Fitting an antibody to the BRD9 bromodomain

This site on the bromodomain of human bromodomain-containing protein 9 (BRD9) poses a mixed chemical problem. Its loops expose aromatic rings and backbone groups, while nearby helices set hydrophobic side chains among positively charged lysines. A binder must make up for the water it displaces from both kinds of surface.

The target sequence is: NESTPIQQLLEHFLRQLQRKDPHGFFAFPVTDAIAPGYSMIIKHPMDFGTMKDKIVANEYKSVTEFKADFKLMCDNAMTYNRPDTVYYKLAKKILHAGFKMMSKQ

The starting binder, an antibody Fv, is: VH: QVQLVQSGAEVKKPGASVKVSCKASGYTSTNFNINWMRQAPGQGLEWMGWIRMNNGATTYADKFQGRVTFTLDTSISTAYMELSRLRSDDTAVYYCARLPVLRDYPENYWGQGTLVTVSS VL: DVVMTQSPLSLPVTLGQPASISCRSSQSLLDDEDDNLLHWYLQKPGQSPQLLIYLGSNRASGVPDRFSGSGSGTDFTLKISRVEAEDVGVYYCMQDYQLPFTFGQGTKLEIK

Computed backbone of the complex, before any changes:
């Protein structure tokens, strides 16, 4: 089945964003089993896998909504994790690089 | 101090499966991947994929998709690599490794390697 | 897949002389934060690979300063200022810029 122009653009963006995380730190949902107390601190979890599912389900009505989920994912990591952790540092790095990439089209 | 200790050498027939273990110790956080590589005799290194220690998530190189499975037993801090439908060209030393991730995380630890010989 | 091409594949060197190994990638390994996602390993005879240089130019802990890495983007060089007997082995470059992670073919360094 043919995808819409917005789905095609967002799939492109998602591929480029995931390439910035080749070790997969953000590929899958964070659970309380993995991160104790996570659901008490993070009310709206997000990850690249969930973003892919939302593209496929045509849930994004705009690029702005997609960018908001990407930012949410990175912000969650920087909220839950201390600044000296790999999750925090990588989130900060890919947030900056990802928005720069998407602003260039 | 981080250590990765692998199971011993294996001899297998074509069509069989092999399961190599990689026991990790000396770490304080499960925020890392165990990467699996192999090296055929006299050949270079080939990445097979990784498994994330804190949640068991896996990624496999396309070449091995459908034949390799990575698993974890978190109770004994051990990752496993199982390769099925073995062929003679699967003869190799198999390594587990923790690879560098960021400038501030240049950690590098390799297991000692596990020779798997596939012969009839 | 990113193809990593090393040269030379065989490198006989006289003790005390310099050595240089080239690695070329099929695409740029420079990320948006100006890090080159390229690493160098040495596999000594009978041993597991060990990290020498990470992110193009940074020496790993315990690596002597006679080893240096340089280059950016697609062209990288590992240099040994004075080769010692313990440097014998196979040198690999490796990229983790994108999946699948790939290694160069290896450069076998031998003392002539």
């Amino acid at each position: 089945n043919e995808s819409t122009p917005i789905q095609q653009l967002l799939e492109h963006f998602l591929r480029q964003l995931q390439r910035k995380d080749p070790h997969g730190f953000f590929a899958f949902p964070v659970t309380d089993a993995i991160a104790p107390g996570y659901s008490m601190i993070i009310k709206h979890p997000m990850d690249f896998g969930t973003m892919k599912d939302k593209i496929v389900a045509n849930e994004y009505k705009s690029v702005t909504e997609f960018k908001a989920d990407f930012k949410l994912m990175c912000d969650n990591a920087m909220t839950y994790n201390r600044p000296d952790t790999v999750y925090y540092k990588l989130a900060k790095k890919i947030l900056h690089a990802g928005f720069k990439m998407m602003s260039k089209q | 101090q981080v250590q990765l200790v692998q199971s011993g050498a294996e001899v297998k027939k074509p069509g069989a499966s092999v399961k190599v273990s990689c026991k990790a110790s000396g770490y304080t956080s499960t925020n890392f991947n165990i990467n699996w590589m192999r090296q055929a005799p006299g050949q270079g290194l080939e990445w097979m994929g990784w498994i994330r220690m804190n949640n068991g998530a896996t990624t496999y190189a396309d070449k091995f998709q459908g034949r390799v499975t990575f698993t974890l037993d978190t109770s004994i801090s051990t990752a496993y690599m199982e390769l099925s439908r073995l062929r003679s060209d699967d003869t190799a030393v198999y390594y587990c490794a923790r690879l560098p991730v960021l400038r501030d995380y240049p950690e590098n630890y390799w297991g000692q390697g596990t020779l798997v010989t596939v012969s009839s | 897949d990113v193809v990593m091409t090393q040269s030379p594949l065989s490198l006989p060197v006289t003790l005390g002389q310099p050595a240089s190994i080239s690695c070329r990638s099929s695409q740029s390994l420079l990320d948006d934060e100006d890090d080159n996602l390229l690493h160098w390993y040495l596999q000594k005879p009978g041993q597991s690979p060990q990290l020498l240089i990470y992110l193009g130019s940074n020496r790993a802990s315990g690596v002597p300063d006679r080893f240096s890495g340089s280059g950016s983007g697609t062209d990288f060089t590992l240099k040994i200022s004075r080769v010692e007997a313990e440097d014998v082995g196979v040198y690999y470059c490796m990229q983790d810029y994108q999946l699948p992670f790939t290694f160069g073919q290896g450069t076998k360094l031998e003392i002539k």

None of these binders has been made or tested, so every structure and outcome is a prediction. Numbering is sequential along each chain. Binder residues are labelled heavy or light, and all others belong to the target. Each round is compared with the working design, the best so far.

Is the variant with heavy Ser29 to Asp and light Glu33 to Asp a stronger or weaker binder? Neither: it is predicted to be about on par, so the starting design stays. In CDR-L1, light Asp33 keeps the packing against Lys93 and adds a salt bridge, but light Asp35 loses its own bridge to that lysine, perhaps cancelling the gain. Heavy position 29, in CDR-H1, makes no lasting contact either way.

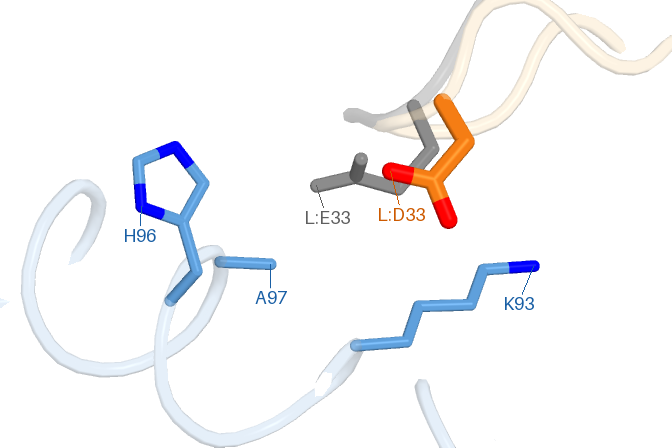
Light Glu33 to Asp, with the old side chain gray, the new one orange, and target Lys93, His96 and Ala97 blue. Dashes in these pictures mark polar contacts in a single prediction; some don't hold up in repeat predictions, and the text doesn't count them.

Would heavy Asp104 to Glu with heavy Tyr105 to Asp strengthen the grip? No, the modelled grip weakens, and both CDR-H3 swaps are dropped. Heavy Glu104 preserves the salt bridge to Lys89. Heavy Asp105, however, gives up the tyrosine's packing against Thr85 and Val86 and its hydrogen bonds to the backbone of Asp84 and Val86. The missing ring is the likelier cause, though the swaps come together.

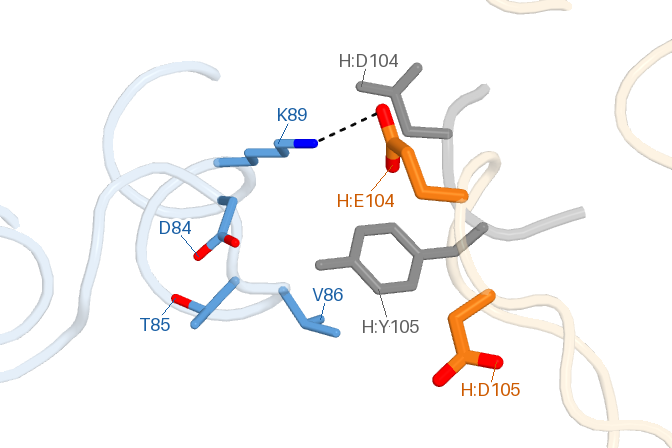
Heavy Tyr105 to Asp and Asp104 to Glu, with target Asp84, Thr85, Val86 and Lys89.

Could heavy Tyr105 to Phe weaken the interaction? Unlikely; it is predicted to strengthen it, and the swap enters the working design. Removing the hydroxyl removes the backbone hydrogen bonds, but the ring still rests on Thr85 and Val86, and the backbone of heavy Pro100 gains a hydrogen bond to His23. This suggests that packing is what counts here, and that the hydroxyl's bonds may not repay the cost of taking it out of water.

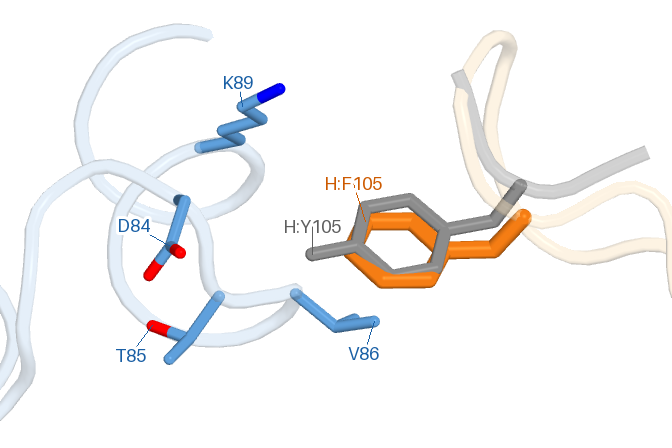
Heavy Tyr105 to Phe, with target Asp84, Thr85, Val86 and Lys89.

Do heavy Asn31 to Ser and light Tyr97 to Leu improve recognition of the target? No, predicted recognition worsens, and neither is kept. Heavy Ser31, in CDR-H1, lies against Tyr87 as the asparagine does, and light position 97, in CDR-L3, only grazes Arg19 and Pro22 with either side chain. Elsewhere heavy Leu102 loses contact with Val86 while other contacts form, leaving no clear explanation.

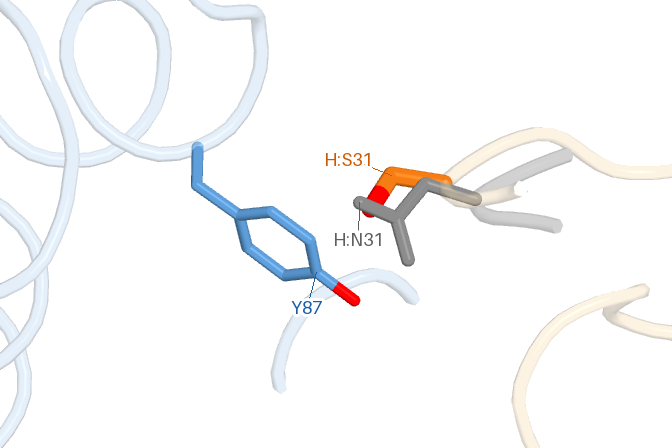
Heavy Asn31 to Ser, with target Tyr87.

Would adopting light Asp32 to Gly and light Asp96 to Ala improve the binder? Yes, it is a slight predicted improvement, and both carry forward. In CDR-L1, light position 32 trades a salt bridge with Lys20 and packing against Ala97 for a hydrogen bond from its backbone to Lys100. In CDR-L3, light position 96 loses its hydrogen bond and packing with His23 and merely brushes Pro22. Light Glu33 gains hydrogen bonds to His96 and the Ala97 backbone, which may offset those losses.

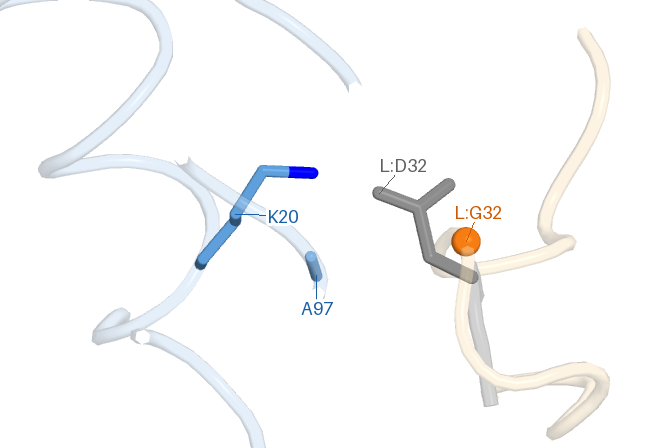
Light Asp32 to Gly, with target Lys20 and Ala97.

Is there affinity to gain from combining heavy Asn54 to Tyr, heavy Leu102 to Glu, light Gly32 to Trp and light Asp35 to Tyr? No, computed affinity falls sharply, and the set is discarded. In the working design, heavy Asn54 in CDR-H2 touches Ile34, heavy Leu102 in CDR-H3 lies against Lys89 and Leu90, light Gly32 bonds to Lys100, and light Asp35 pairs with Lys93. The variant cannot be placed reliably on the target, so added bulk and altered charge both remain suspects.

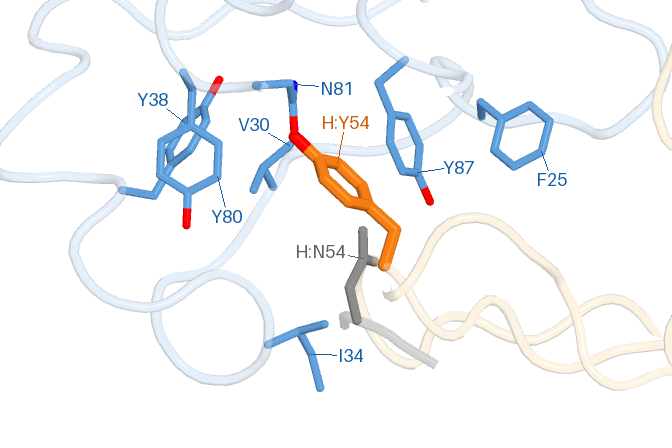
Heavy Asn54 to Tyr, with the earlier binder overlaid and target residues including Phe25, Ile34 and Tyr87.

Does heavy Val101 to Gly make a stronger or weaker binder? A far weaker one, by prediction, so valine stays. This CDR-H3 side chain nestles against His23, Phe25 and Val86, and without it no dependable binding arrangement emerges. Glycine removes hydrophobic surface and loosens the backbone, so the valine probably anchors the loop, holds its shape, or both.

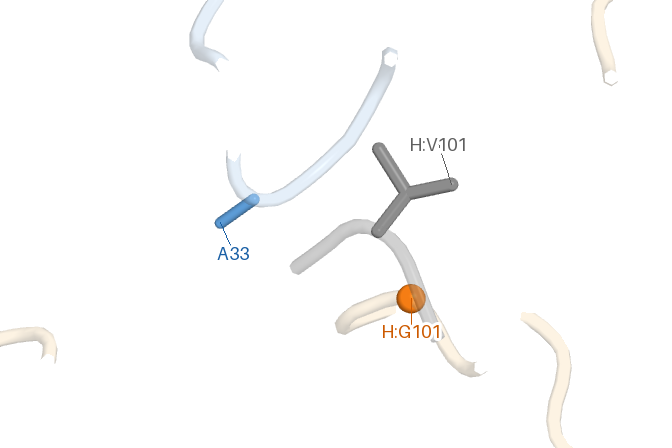
Heavy Val101 to Gly, with the earlier binder overlaid and target Ala33.

Would heavy Ala57 to Gln, light Leu30 to Val, light Gly32 to Asp and light Leu37 to Tyr tighten the grip? Yes, modelled binding strengthens slightly, and all join the working design. Heavy Gln57, in CDR-H2, keeps the alanine's contact with Phe28. In CDR-L1, light Asp32 returns to Ala97 in place of the bond to Lys100, light position 30 still has no stable contact, and light position 37 still skims Lys93. Light Glu33 loses its hydrogen bonds to His96 and Ala97, so the contacts do not explain the gain.

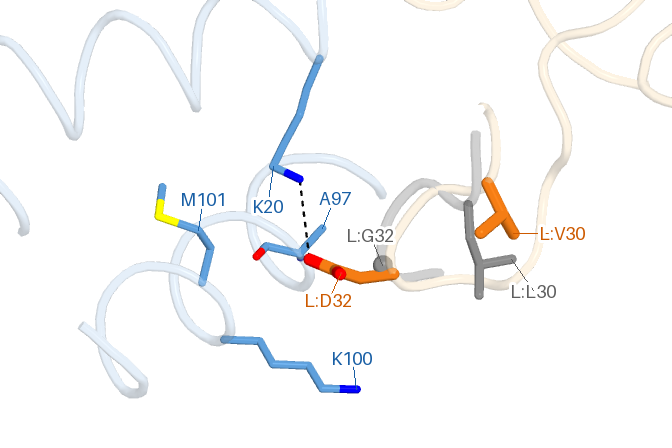
Light Gly32 to Asp and Leu30 to Val, with target Lys20, Ala97, Lys100 and Met101.

Could heavy Asn55 to Tyr with heavy Val101 to Gln weaken the interaction? Yes, a large loss is expected, and the pair is dropped. Beforehand, heavy Asn55 in CDR-H2 hardly reaches Ile34, while heavy Val101 sits against His23 and Phe25. Afterwards, the binder's placement is uncertain. A polar amide may suit those rings poorly, which fits the sensitivity seen with glycine, but the new tyrosine could also contribute.

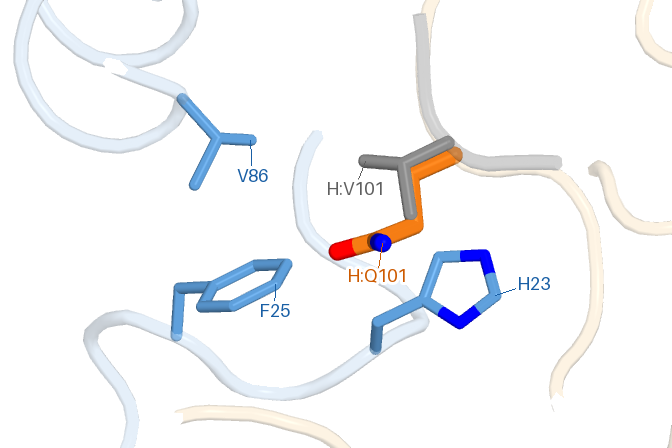
Heavy Val101 to Gln, with target His23, Phe25 and Val86.

Do light Glu33 to Asp and light Ala96 to Leu confer better recognition? Yes, predicted recognition improves slightly, and both are kept. The shorter acid turns packing against Lys93 into a salt bridge, this time without costing light Asp35 its own. Light Leu96 only grazes Pro22, like the alanine, and heavy Pro100 loses its bond to His23. The charge pair is a plausible source of the gain, though it is not tried alone.

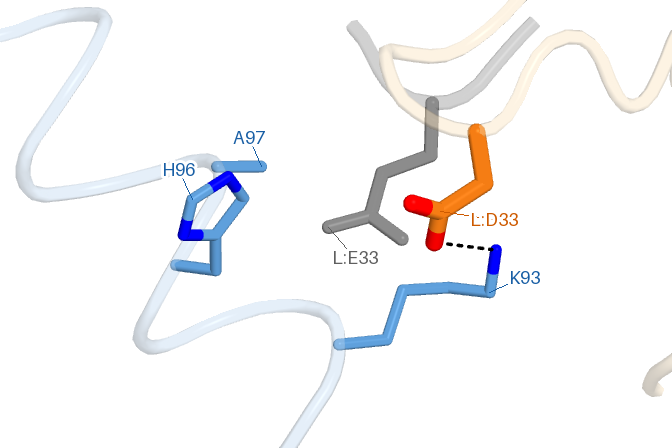
Light Glu33 to Asp, with target Lys93, His96 and Ala97.

Would moving to light Gln98 to Asp and light Phe101 to Leu improve the binder? No, it is a large predicted setback, and neither CDR-L3 swap is kept. Light Gln98 has only glancing contact with Arg19 and Pro22, whereas light Phe101 presses against Pro22 and His23. The variant has no trustworthy pose to inspect. Flat aromatic rings pack well against proline and histidine, so losing the ring is a reasonable but unproven explanation.

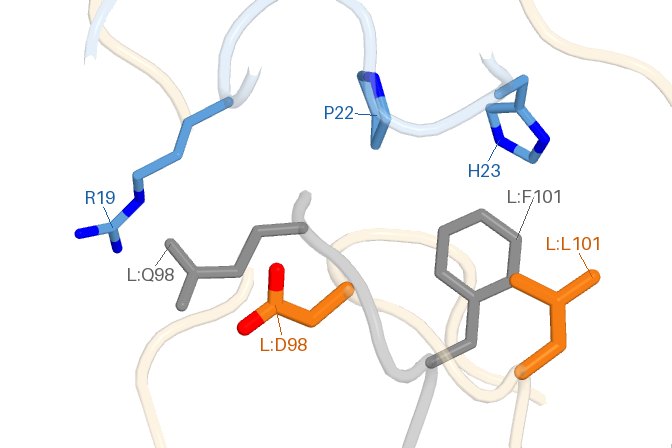
Light Phe101 to Leu and Gln98 to Asp, with target Arg19, Pro22 and His23.

Are light Asp32 to Gly and light Tyr37 to Glu a gain in affinity? No, computed affinity is about unchanged, and the working design stands. Light Gly32 lets go of Ala97, and light Glu37 stays at the fringe of Lys93. Light Asp31 and light Asp33 lose their bridges to Lys93, but light Asp31 finds Arg19 and Lys20 instead. The acidic loop seems able to exchange one basic partner for another.

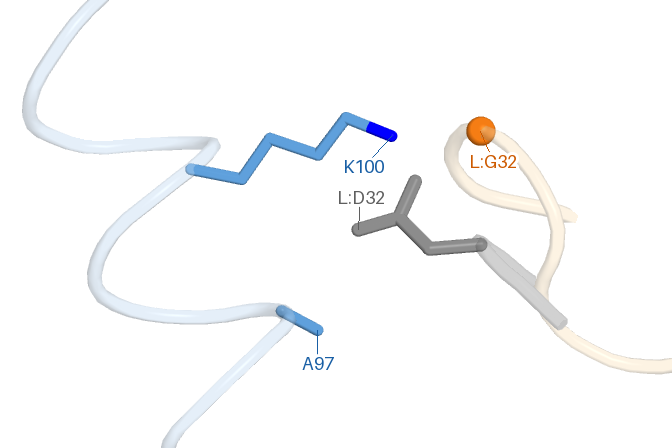
Light Asp32 to Gly, with target Ala97 and Lys100.

Is the binder stronger or weaker with heavy Gln57 to Arg, heavy Phe105 to Asn, light Val30 to Leu and light Tyr97 to Phe? It is predicted to be much weaker, and the set is discarded. In the working design, heavy Gln57 meets Phe28 and heavy Phe105 covers Thr85 and Val86, while these light residues make little or no contact. The variant's contacts cannot be assigned with confidence. Losing the heavy Phe105 ring echoes the earlier aspartate swap there, but the other changes may share the blame.

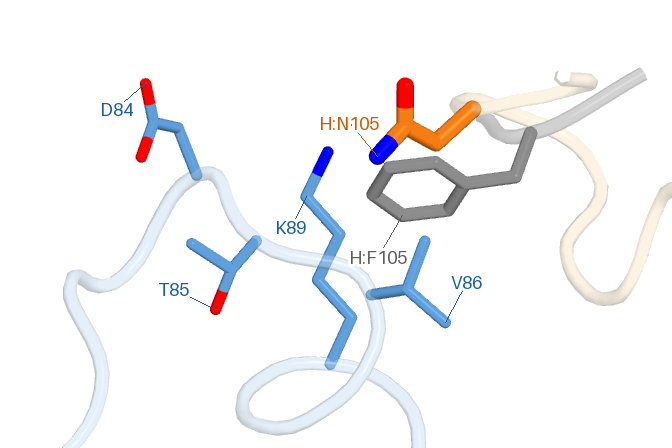
Heavy Phe105 to Asn, with target Asp84, Thr85, Val86 and Lys89.

Would heavy Ser29 to Asp with light Leu96 to Ala strengthen the hold on the target? Yes, modelled binding strengthens, and both carry forward. Heavy position 29 still has no lasting contact, and light position 96 still just brushes Pro22. The contacts do not explain this result, nor show which swap is responsible.

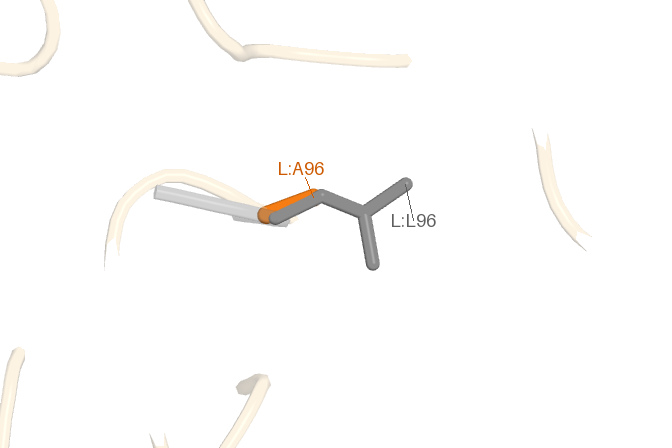
Light Leu96 to Ala, with no target residue close enough to be drawn.

Could heavy Val101 to Ile with light Tyr97 to Leu weaken the interaction? Yes, it is predicted to, so both are dropped. Heavy Ile101 keeps the packing against His23 and Phe25, light Leu97 remains at the edge of Arg19 and Pro22, and light Asp32 even regains a bridge to Lys20. These contacts do not account for the loss. Isoleucine may be too large, but light Tyr97 to Leu also features in an earlier setback and could be the cause.

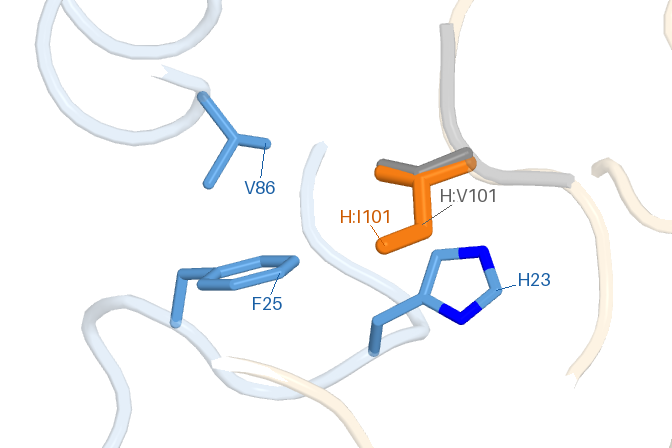
Heavy Val101 to Ile, with target His23, Phe25 and Val86.

Do heavy Asn31 to Ser and heavy Asn54 to Asp improve recognition? No, predicted recognition is about the same, and the working design stays. Heavy Ser31 eases away from Tyr87, only skimming it along with Phe25 and Val86. Heavy Asp54 keeps its contact with Ile34 and adds a hydrogen bond to Tyr87, so loss and gain may balance around that tyrosine.

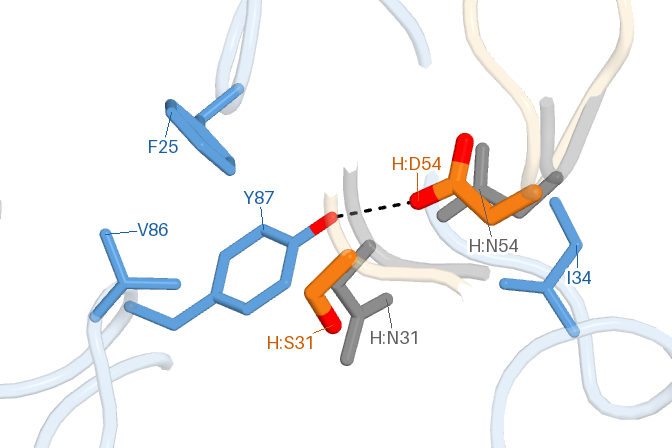
Heavy Asn54 to Asp and Asn31 to Ser, with target Phe25, Ile34, Val86 and Tyr87.

Would taking heavy Asn31 to Ile improve on the working design? No, it is a predicted setback, and asparagine stays. Isoleucine reaches Phe25 as well as Tyr87, but heavy Arg52 exchanges its hydrogen bond to Tyr87 for bonds to the backbone of His23 and Gly24, and heavy Asn54 leaves Ile34. The extra hydrophobic contact apparently does not repay the disturbance to CDR-H2.

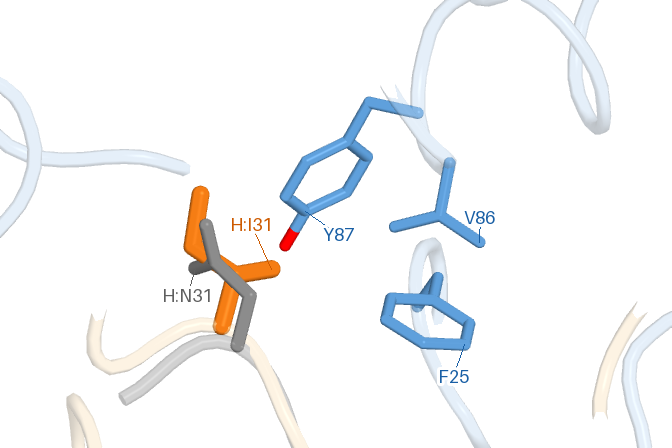
Heavy Asn31 to Ile, with target Phe25, Val86 and Tyr87.

The best design overall is the last working design, predicted to bind far better than the start. Its heavy chain carries Ser29 to Asp, Ala57 to Gln and Tyr105 to Phe. Its light chain carries Leu30 to Val, Glu33 to Asp, Leu37 to Tyr and Asp96 to Ala.

Its sequence is: VH: QVQLVQSGAEVKKPGASVKVSCKASGYTDTNFNINWMRQAPGQGLEWMGWIRMNNGQTTYADKFQGRVTFTLDTSISTAYMELSRLRSDDTAVYYCARLPVLRDFPENYWGQGTLVTVSS VL: DVVMTQSPLSLPVTLGQPASISCRSSQSLVDDDDDNYLHWYLQKPGQSPQLLIYLGSNRASGVPDRFSGSGSGTDFTLKISRVEAEDVGVYYCMQAYQLPFTFGQGTKLEIK

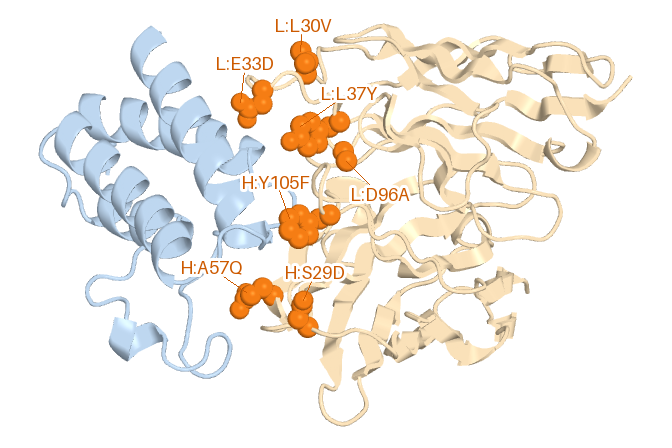
The whole final complex, with the target pale blue, the binder pale orange, and side chains that differ from the start as orange spheres.

What does this target want from a binder? The predictions favor close packing around the loop from Pro22 to Phe25, supplied by the compact heavy Val101 and the aromatic heavy Trp50 and light Phe101. They also favor a nonpolar ring, heavy Phe105, over Thr85 and Val86. Single swaps support heavy Val101, heavy Phe105 and the small, polar heavy Asn31 beside Tyr87. Heavy Trp50 is never varied, nor are heavy Asn33 and heavy Arg52, which hydrogen bond to the His23 backbone and Tyr87 respectively.

Along the lysine-bearing helix, the favored design lays heavy Leu102 against Leu90 and supplies acids: heavy Asp104 for Lys89, and light Asp31, light Asp33 and light Asp35 for Lys93. Individual salt bridges in that light loop appear exchangeable. The predictions argue against glycine at heavy position 101 and isoleucine at heavy position 31. Less certainly, because the swaps come in groups, they also discourage larger residues at heavy position 101, small polar ones at heavy position 105, and leucine in place of the rings at light positions 97 and 101.